The target is an NYN domain-containing protein from Pseudomonadota.

Target sequence: MGGISSSSPQPISYERAMVFIDGSNVFPNLREFNLVVPNFYSLGRWAIDSHQLTRVYVYTSDEKLRNARDQNGKDCFSGCRVVLGDSILLNDGTYREKGVDALLVADLVYHAAMKNFQYAVVISNDTDFSVALKRVEDFGCRTGVVSVAKKASQRLIDACDDYKFLSDSDLCQSGIARTI

Starting minibinder sequence: GYFDGYEIEVNVEKRNGRFVVIAEARRDGEEAEFYLDPDAELLMQFSTAPVSSDLIKAVVKMAKEAVKEAREAEQ

Here is the predicted structure of the unmutated complex.
């Protein structure tokens, strides 16, 4: 209480936030649950709550995402920065993504060091981001993780300041996703 | 199916009482993927290159026929 019912307004966060969407994690998760997200900027805005959204980055090696459009022909990544990594054909005829996670981590740590955000959210359940989140924290930034459709491991949850899980039902109820 | 040099595959599968409709189109280095609602109307598309309206119309037409056939197979 501090002596008071809050006659003062509640503080509003004006800290700048950036969102880093791990497409190699999110897109397969959405596909597994038969979901589409027609506007990825909206996912990014949701992920930062009341912070000021500076940038939404989307990292993927899937070249088909270069021309992703919703039912009205609108760019699904309008307002986002799409960063394409490489795919490498393996000897067994399958493809493996190369460097996508590294691109995300390099940008995340660079922006933290340059103080381009005070709050960063990584949208992924990939535990490999745990180390990068520690480095962001070392620069004095706060960190969030949002996992889509599948929960993160305890190791990843412990590596960030804020964790949120968006189940398939949460995604649909919020209007972020639609069932196919 | 085929349209304008594209090989088009429409996949219709029923899950939890709802049809899941996904179409793929491929032509010499070009790839496109189409997610459609249970009535085979376009929801979202992904492609390596811009997709013409004529290709979209062909895909939707093929998907509507595939969904119609899937619904008739249930009866």
């Amino acid at each position: 209480m501090g002596g008071i019912s809050s006659s003062s307004p509640q503080p509003i966060s004006y800290e700048r936030a950036m969102v880093f969407i791990d497409g190699s994690n999110v897109f397969p998760n959405l596909r597994e649950f038969n979901l589409v997200v027609p506007n990825f900027y909206s996912l990014g805005r949701w992920a930062i709550d009341s912070h000021q959204l500076t940038r939404v980055y989307v990292y993927t090696s899937d070249e088909k995402l270069r021309n992703a459009r919703d039912q009205n022909g609108k760019d699904c990544f309008s307002g986002c920065r799409v960063v394409l990594g490489d795919s490498i054909l393996l000897n067994d005829g399958t493809y493996r993504e190369k460097g996508v996670d590294a691109l995300l981590v390099a940008d995340l740590v660079y922006h933290a060091a340059m103080k381009n955000f005070q709050y960063a959210v990584v949208i992924s359940n990939d535990t490999d981001f745990s180390v990068a989140l520690k480095r962001v924290e070392d620069f004095g930034c706060r960190t969030g993780v949002v996992s889509v459709a599948k929960k993160a491991s305890q190791r990843l949850i412990d590596a960030c300041d804020d964790y949120k899980f968006l189940s398939d039902s949460d995604l649909c109820q919020s209007g972020i996703a639609r069932t196919i | 199916g085929y349209f304008d040099g594209y090989e088009i595959e429409v996949n219709v599968e029923k899950r939890n009482g709802r049809f899941v409709v996904i179409a793929e189109a491929r032509r010499d280095g070009e790839e496109a993927e189409f997610y459609l609602d249970p009535d085979a109307e376009l929801l979202m598309q992904f492609s390596t290159a811009p997709v013409s309206s004529d290709l979209i119309k062909a895909v939707v037409k093929m998907a509507k026929e595939a969904v119609k056939e899937a619904r008739e197979a249930e009866q």

All structures and effects on binding described here are model predictions, and none has been measured.

The first variant carries F19K and P50N, and is expected to bind about as well as the starting design. Binder position 19, on the third strand, only grazes target I180 with either side chain, and loop position 50 remains just as peripheral to target N67. Elsewhere, binder R15 gains a contact with target N34, while binder R18 loses its hydrogen bond to the backbone of target T179. The starting design remains the reference, the best design so far.

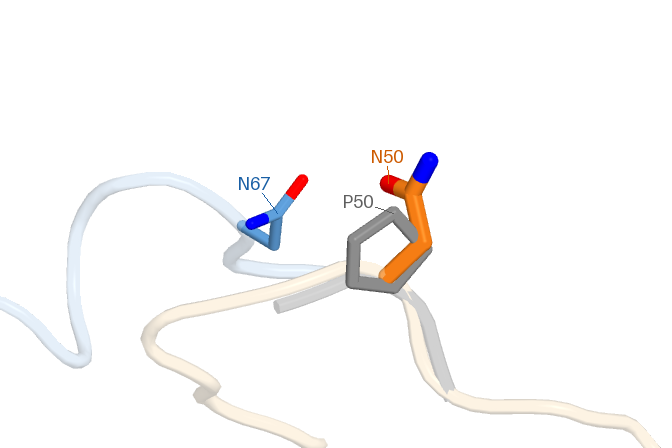
P50N beside target N67, with the old side chain in gray, the new one in orange and target residues in blue. The close-ups each come from a single predicted structure, whose polar contacts are dashed; the text goes by what most predictions agree on, which may be fewer bonds.

Combining D37N with Q45R gives what is expected to be a stronger binder. Binder position 45, on the fifth strand, pairs through its backbone with target R69 and packs against that residue. Arginine preserves both interactions despite bringing like charges together, perhaps because its long side chain can lie along R69. In a binder loop, D37 has no consistent target contact, whereas N37 brushes target I180. Removing an acid near the end of the target chain could help, but the two effects cannot be separated. Both substitutions enter the reference.

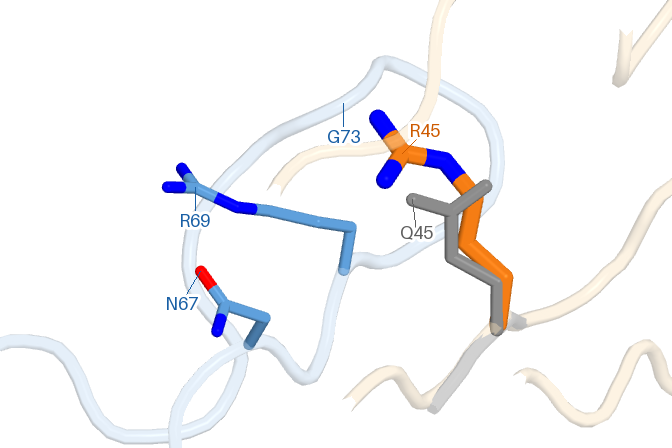
Q45R with target N67, R69 and G73.

With L42V, L43I and A49S added, the design is expected to bind more strongly than the reference. Binder I43, on the fifth strand, retains the backbone hydrogen bond to target Q71 and extends its packing from target I180 to R178, while binder V20 also comes to rest against I180. Isoleucine, branched at its β-carbon, suits a strand and may fit this patch more closely. Binder loop positions 42 and 49 stay marginal to target Q71 and N67, respectively. No single substitution can be credited, and all three are carried forward.

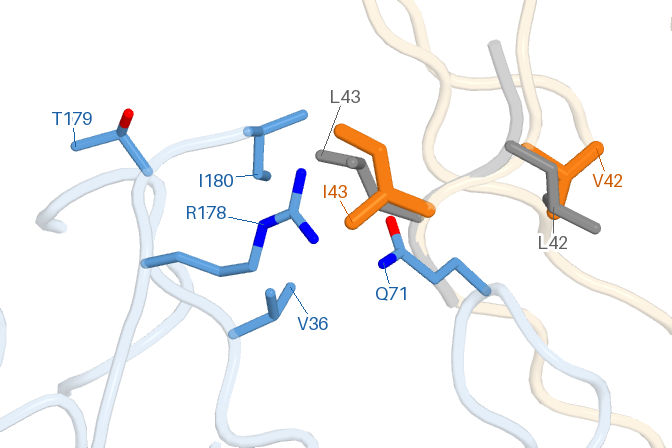
L43I and L42V with target V36, Q71, R178, T179 and I180.

A weaker binder is expected from E31Y together with M44L. In the reference, binder M44 reaches from the fifth strand to target V36, V37, P38, D70 and C76. Leucine retains only V36, and binder Y35 loses its own contact with that residue. A long, flexible methionine plausibly fills this largely nonpolar site better than a shorter, branched side chain. On the binder's fourth strand, Y31 still lies against target K64 but cannot form the glutamate's salt bridge, although that loss need not be the cause. Neither substitution is kept.

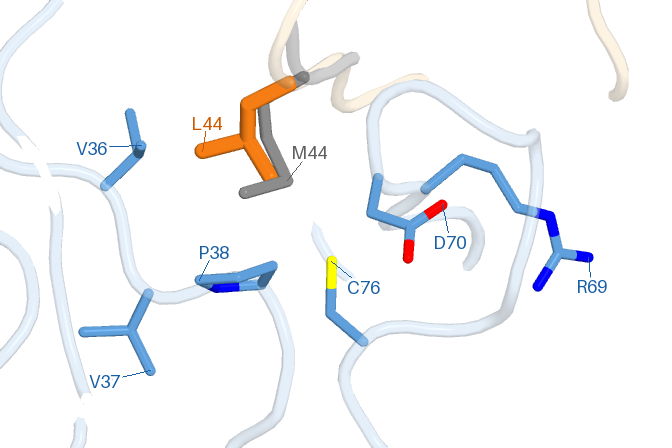
M44L with target V36, V37, P38, D70 and C76.

F46V, made alone, is expected to yield a stronger binder. On the binder's fifth strand, valine packs against the same target residues as phenylalanine, K64, L65 and A68, so the contacts do not account for the gain. One reading is that the site is better suited to a compact side chain, and valine's preference for strands may also steady the segment that pairs with the target. This variant becomes the reference.

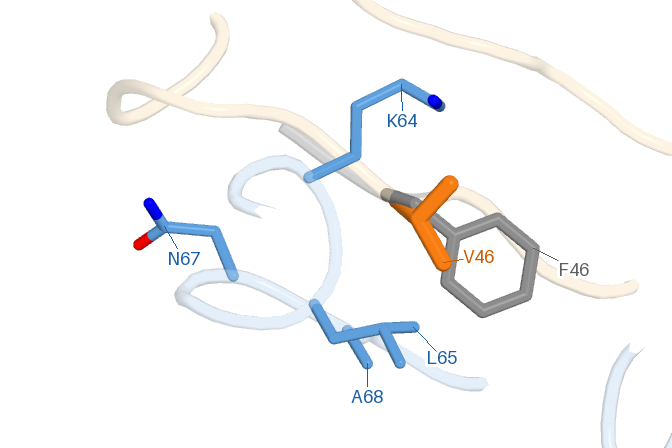
F46V with target K64, L65, N67 and A68.

The substitution T48I leaves expected binding essentially unchanged. In the binder loop after the fifth strand, both residues pack against target E63 and K64 and hydrogen-bond to target N67 through their backbone. The threonine hydroxyl therefore seems dispensable, and a new contact between binder P50 and target N67 brings no evident benefit. The reference keeps T48.

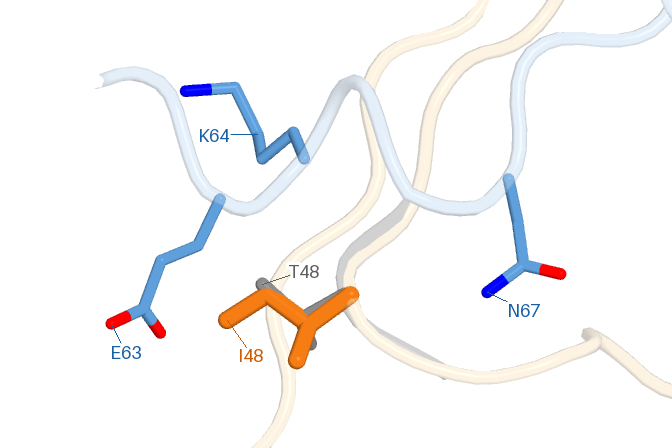
T48I with target E63, K64 and N67.

The variant bearing E31I, L36D and R45A is expected to be a much weaker binder. Binder A45 keeps the backbone pairing with target R69 but is too short to pack against it, and binder I31 touches target K64 without a salt bridge. Binder position 36 hardly meets target I180 in either form, yet aspartate is poorly suited to a strand and might disturb the binder's own sheet. A hydrogen bond gained between binder Y35 and target R31 does not compensate. The blame cannot be apportioned, and the reference stands.

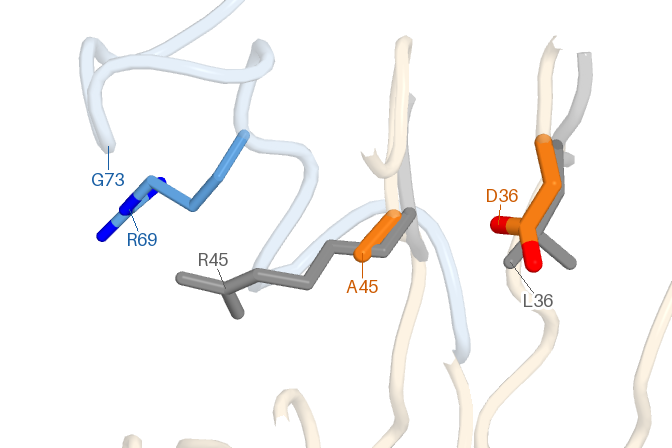
R45A and L36D, with target R69 and G73.

Together, V42L, I43V and S47A are expected to weaken binding. Binder V43 remains paired with the backbone of target Q71 but, one carbon smaller than isoleucine, loses the packing against target V36 and I180. Binder A47, at the end of the fifth strand, keeps its backbone pairing with target K64 and N67 but loses a further hydrogen bond to N67. Binder position 42 stays at the margin of target Q71. Either loss could explain the decline, and the variant is set aside.

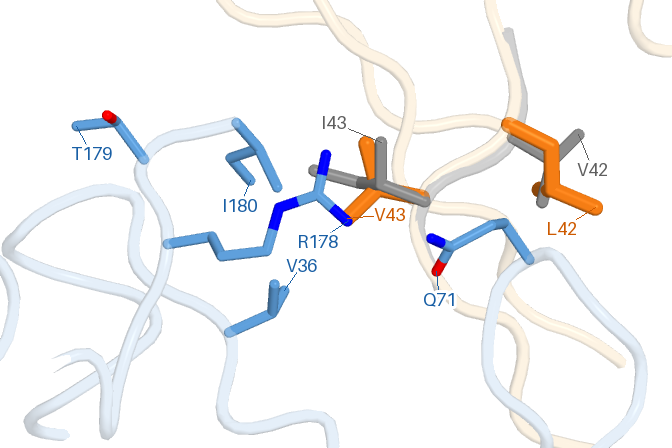
I43V and V42L with target V36, Q71, R178, T179 and I180.

Introducing E31F and E33D produces what is expected to be a weaker binder. In the reference, binder E33 on the fourth strand forms salt bridges with target R31 and K64. Aspartate has the same charge but less reach, and retains only K64. Binder F31 packs against K64 without pairing with its charge. The shortened acid is a plausible cause, although it is not tested alone, and both glutamates stay in the reference.

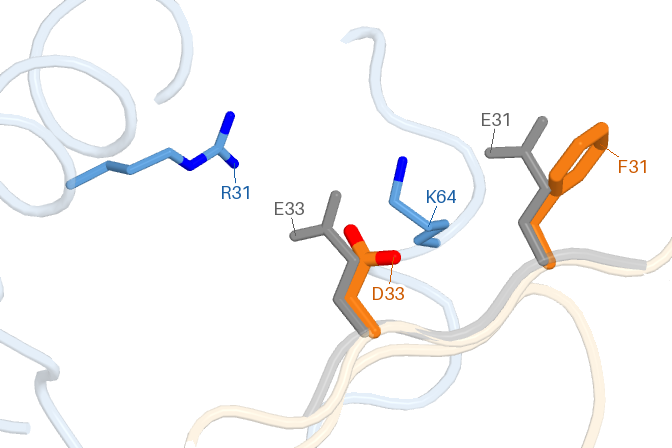
E33D and E31F with target R31 and K64.

On its own, R45Y is expected to make a far weaker binder. Binder Y45 preserves both the backbone hydrogen bond and the packing with target R69, so the contacts offer no explanation. The result does show that an uncharged aromatic ring is no improvement on placing one arginine beside another. The flexibility or charge of binder R45 may matter in a way these contacts do not reveal, and it is retained.

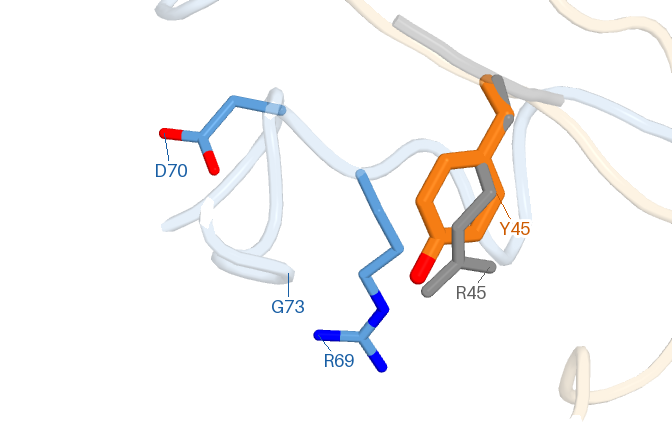
R45Y with target R69, D70 and G73.

For I43K, R45H and V46F in combination, the expectation is a much weaker binder. Binder K43 adds a hydrogen bond to target Q71 and still meets I180, but it loses target V36, as does binder Y35. Binder H45 and F46 keep the contacts of the residues they replace, while binder E33 comes near the like-charged target D62. Restoring phenylalanine reverses a substitution that was favorable alone, and lysine puts a charge beside a nonpolar patch, so several penalties may add up. The reference is unchanged.

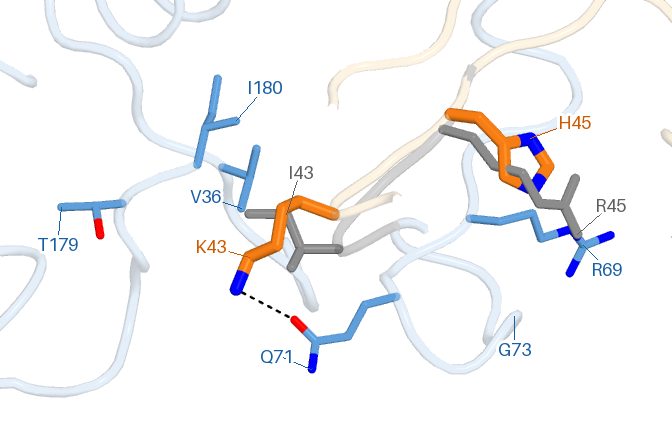
I43K and R45H with target V36, R69, Q71 and I180.

The pair V20W and E33M is expected to weaken the binder greatly. Binder M33 still packs against target K64 but forfeits the salt bridges to target R31 and K64, consistent with a need for an acid here. On the binder's third strand, W20 meets target N34 and I180 just as valine does, so its bulk reaches no new partner and may crowd the site. Their separate effects are unknown, and neither is adopted.

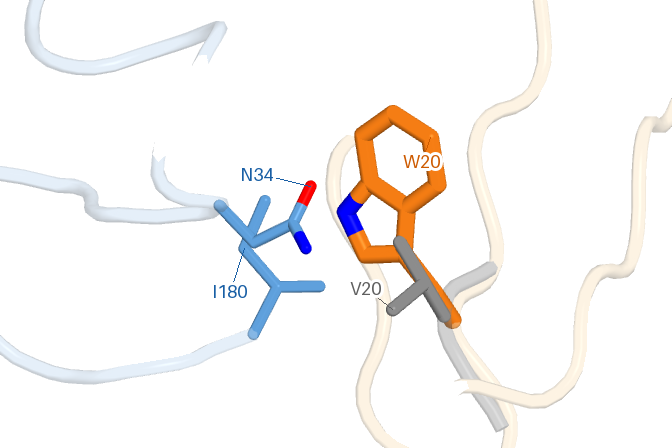
V20W with target N34 and I180.

When R45V accompanies S47A, the result is expected to be a far weaker binder. The complex cannot be modelled with confidence, so no new contacts can be described. In the reference, these binder positions pair the fifth strand with target R69, N67 and K64. The decline agrees with the other replacements of R45, but S47A also appears in an earlier weakened variant and may contribute. The reference keeps R45 and S47.

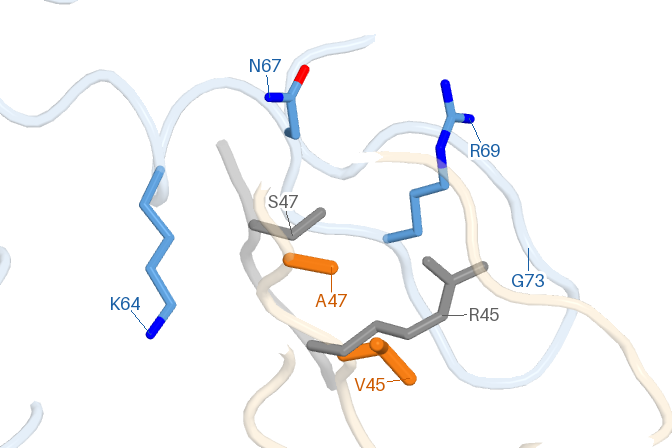
R45V and S47A with target K64, N67, R69 and G73.

A much weaker binder is expected from the single substitution N37F. Binder N37 only brushes target I180, and F37 is similarly loose beside target R178 and T179, so the contacts say little about a change this large. Asparagine readily adopts backbone conformations found in turns, and a bulky ring might distort the binder loop that leads to the fifth strand. N37 is retained.

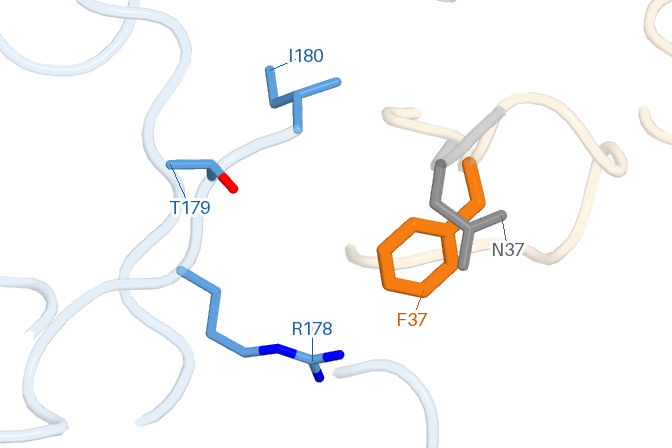
N37F with target R178, T179 and I180.

The variant with E31W and Y35F is expected to be about as strong a binder as the reference. Binder W31 lies against target K64 without the salt bridge. On the same strand, binder F35 keeps the tyrosine's packing against target V36 and I180 and adds contact with target R31. Unless the substitutions offset one another, neither the acid at position 31 nor the hydroxyl at position 35 is essential. The reference stays as it is.

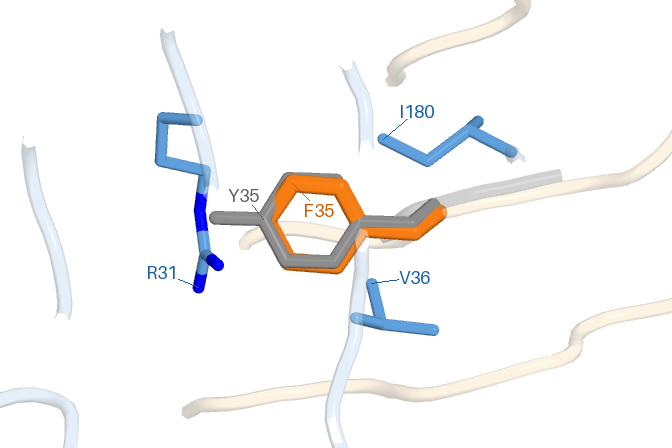
Y35F with target R31, V36 and I180.

The best design overall carries D37N, L42V, L43I, Q45R, F46V and A49S. Its interface is modelled with confidence, and it is expected to be a far stronger binder than the starting design.

Final sequence: GYFDGYEIEVNVEKRNGRFVVIAEARRDGEEAEFYLNPDAEVIMRVSTSPVSSDLIKAVVKMAKEAVKEAREAEQ

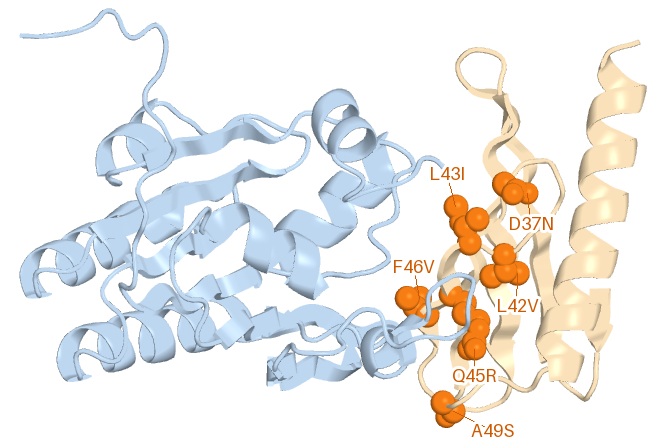
The final complex, with the target in pale blue, the binder in pale orange and side chains that differ from the start as orange spheres.

For this target, the predictions favor a binder strand, positions 43 to 47, whose backbone pairs with target Q71, R69, N67 and K64. Along it, they favor isoleucine at 43 against target V36 and I180, methionine at 44 against target V36 and C76, arginine at 45 alongside target R69, compact valine at 46 against target K64, L65 and A68, and serine at 47 beside target N67. Neighboring binder strands appear best served by glutamate at 33, long enough to reach target R31 and K64, an aromatic ring at 35 and a small nonpolar residue at 20, with asparagine at loop position 37. Binder positions 19, 31, 48 and 50 seem more tolerant.

The clearest substitutions to avoid, each tested alone, are tyrosine at binder position 45, phenylalanine at 37 and, by comparison with valine, phenylalanine at 46. On the less certain evidence of combined substitutions, the predictions also disfavor other replacements of binder R45, shortening or neutralizing E33, enlarging V20, placing an acid at 36, and giving up the nonpolar reach of I43 and M44.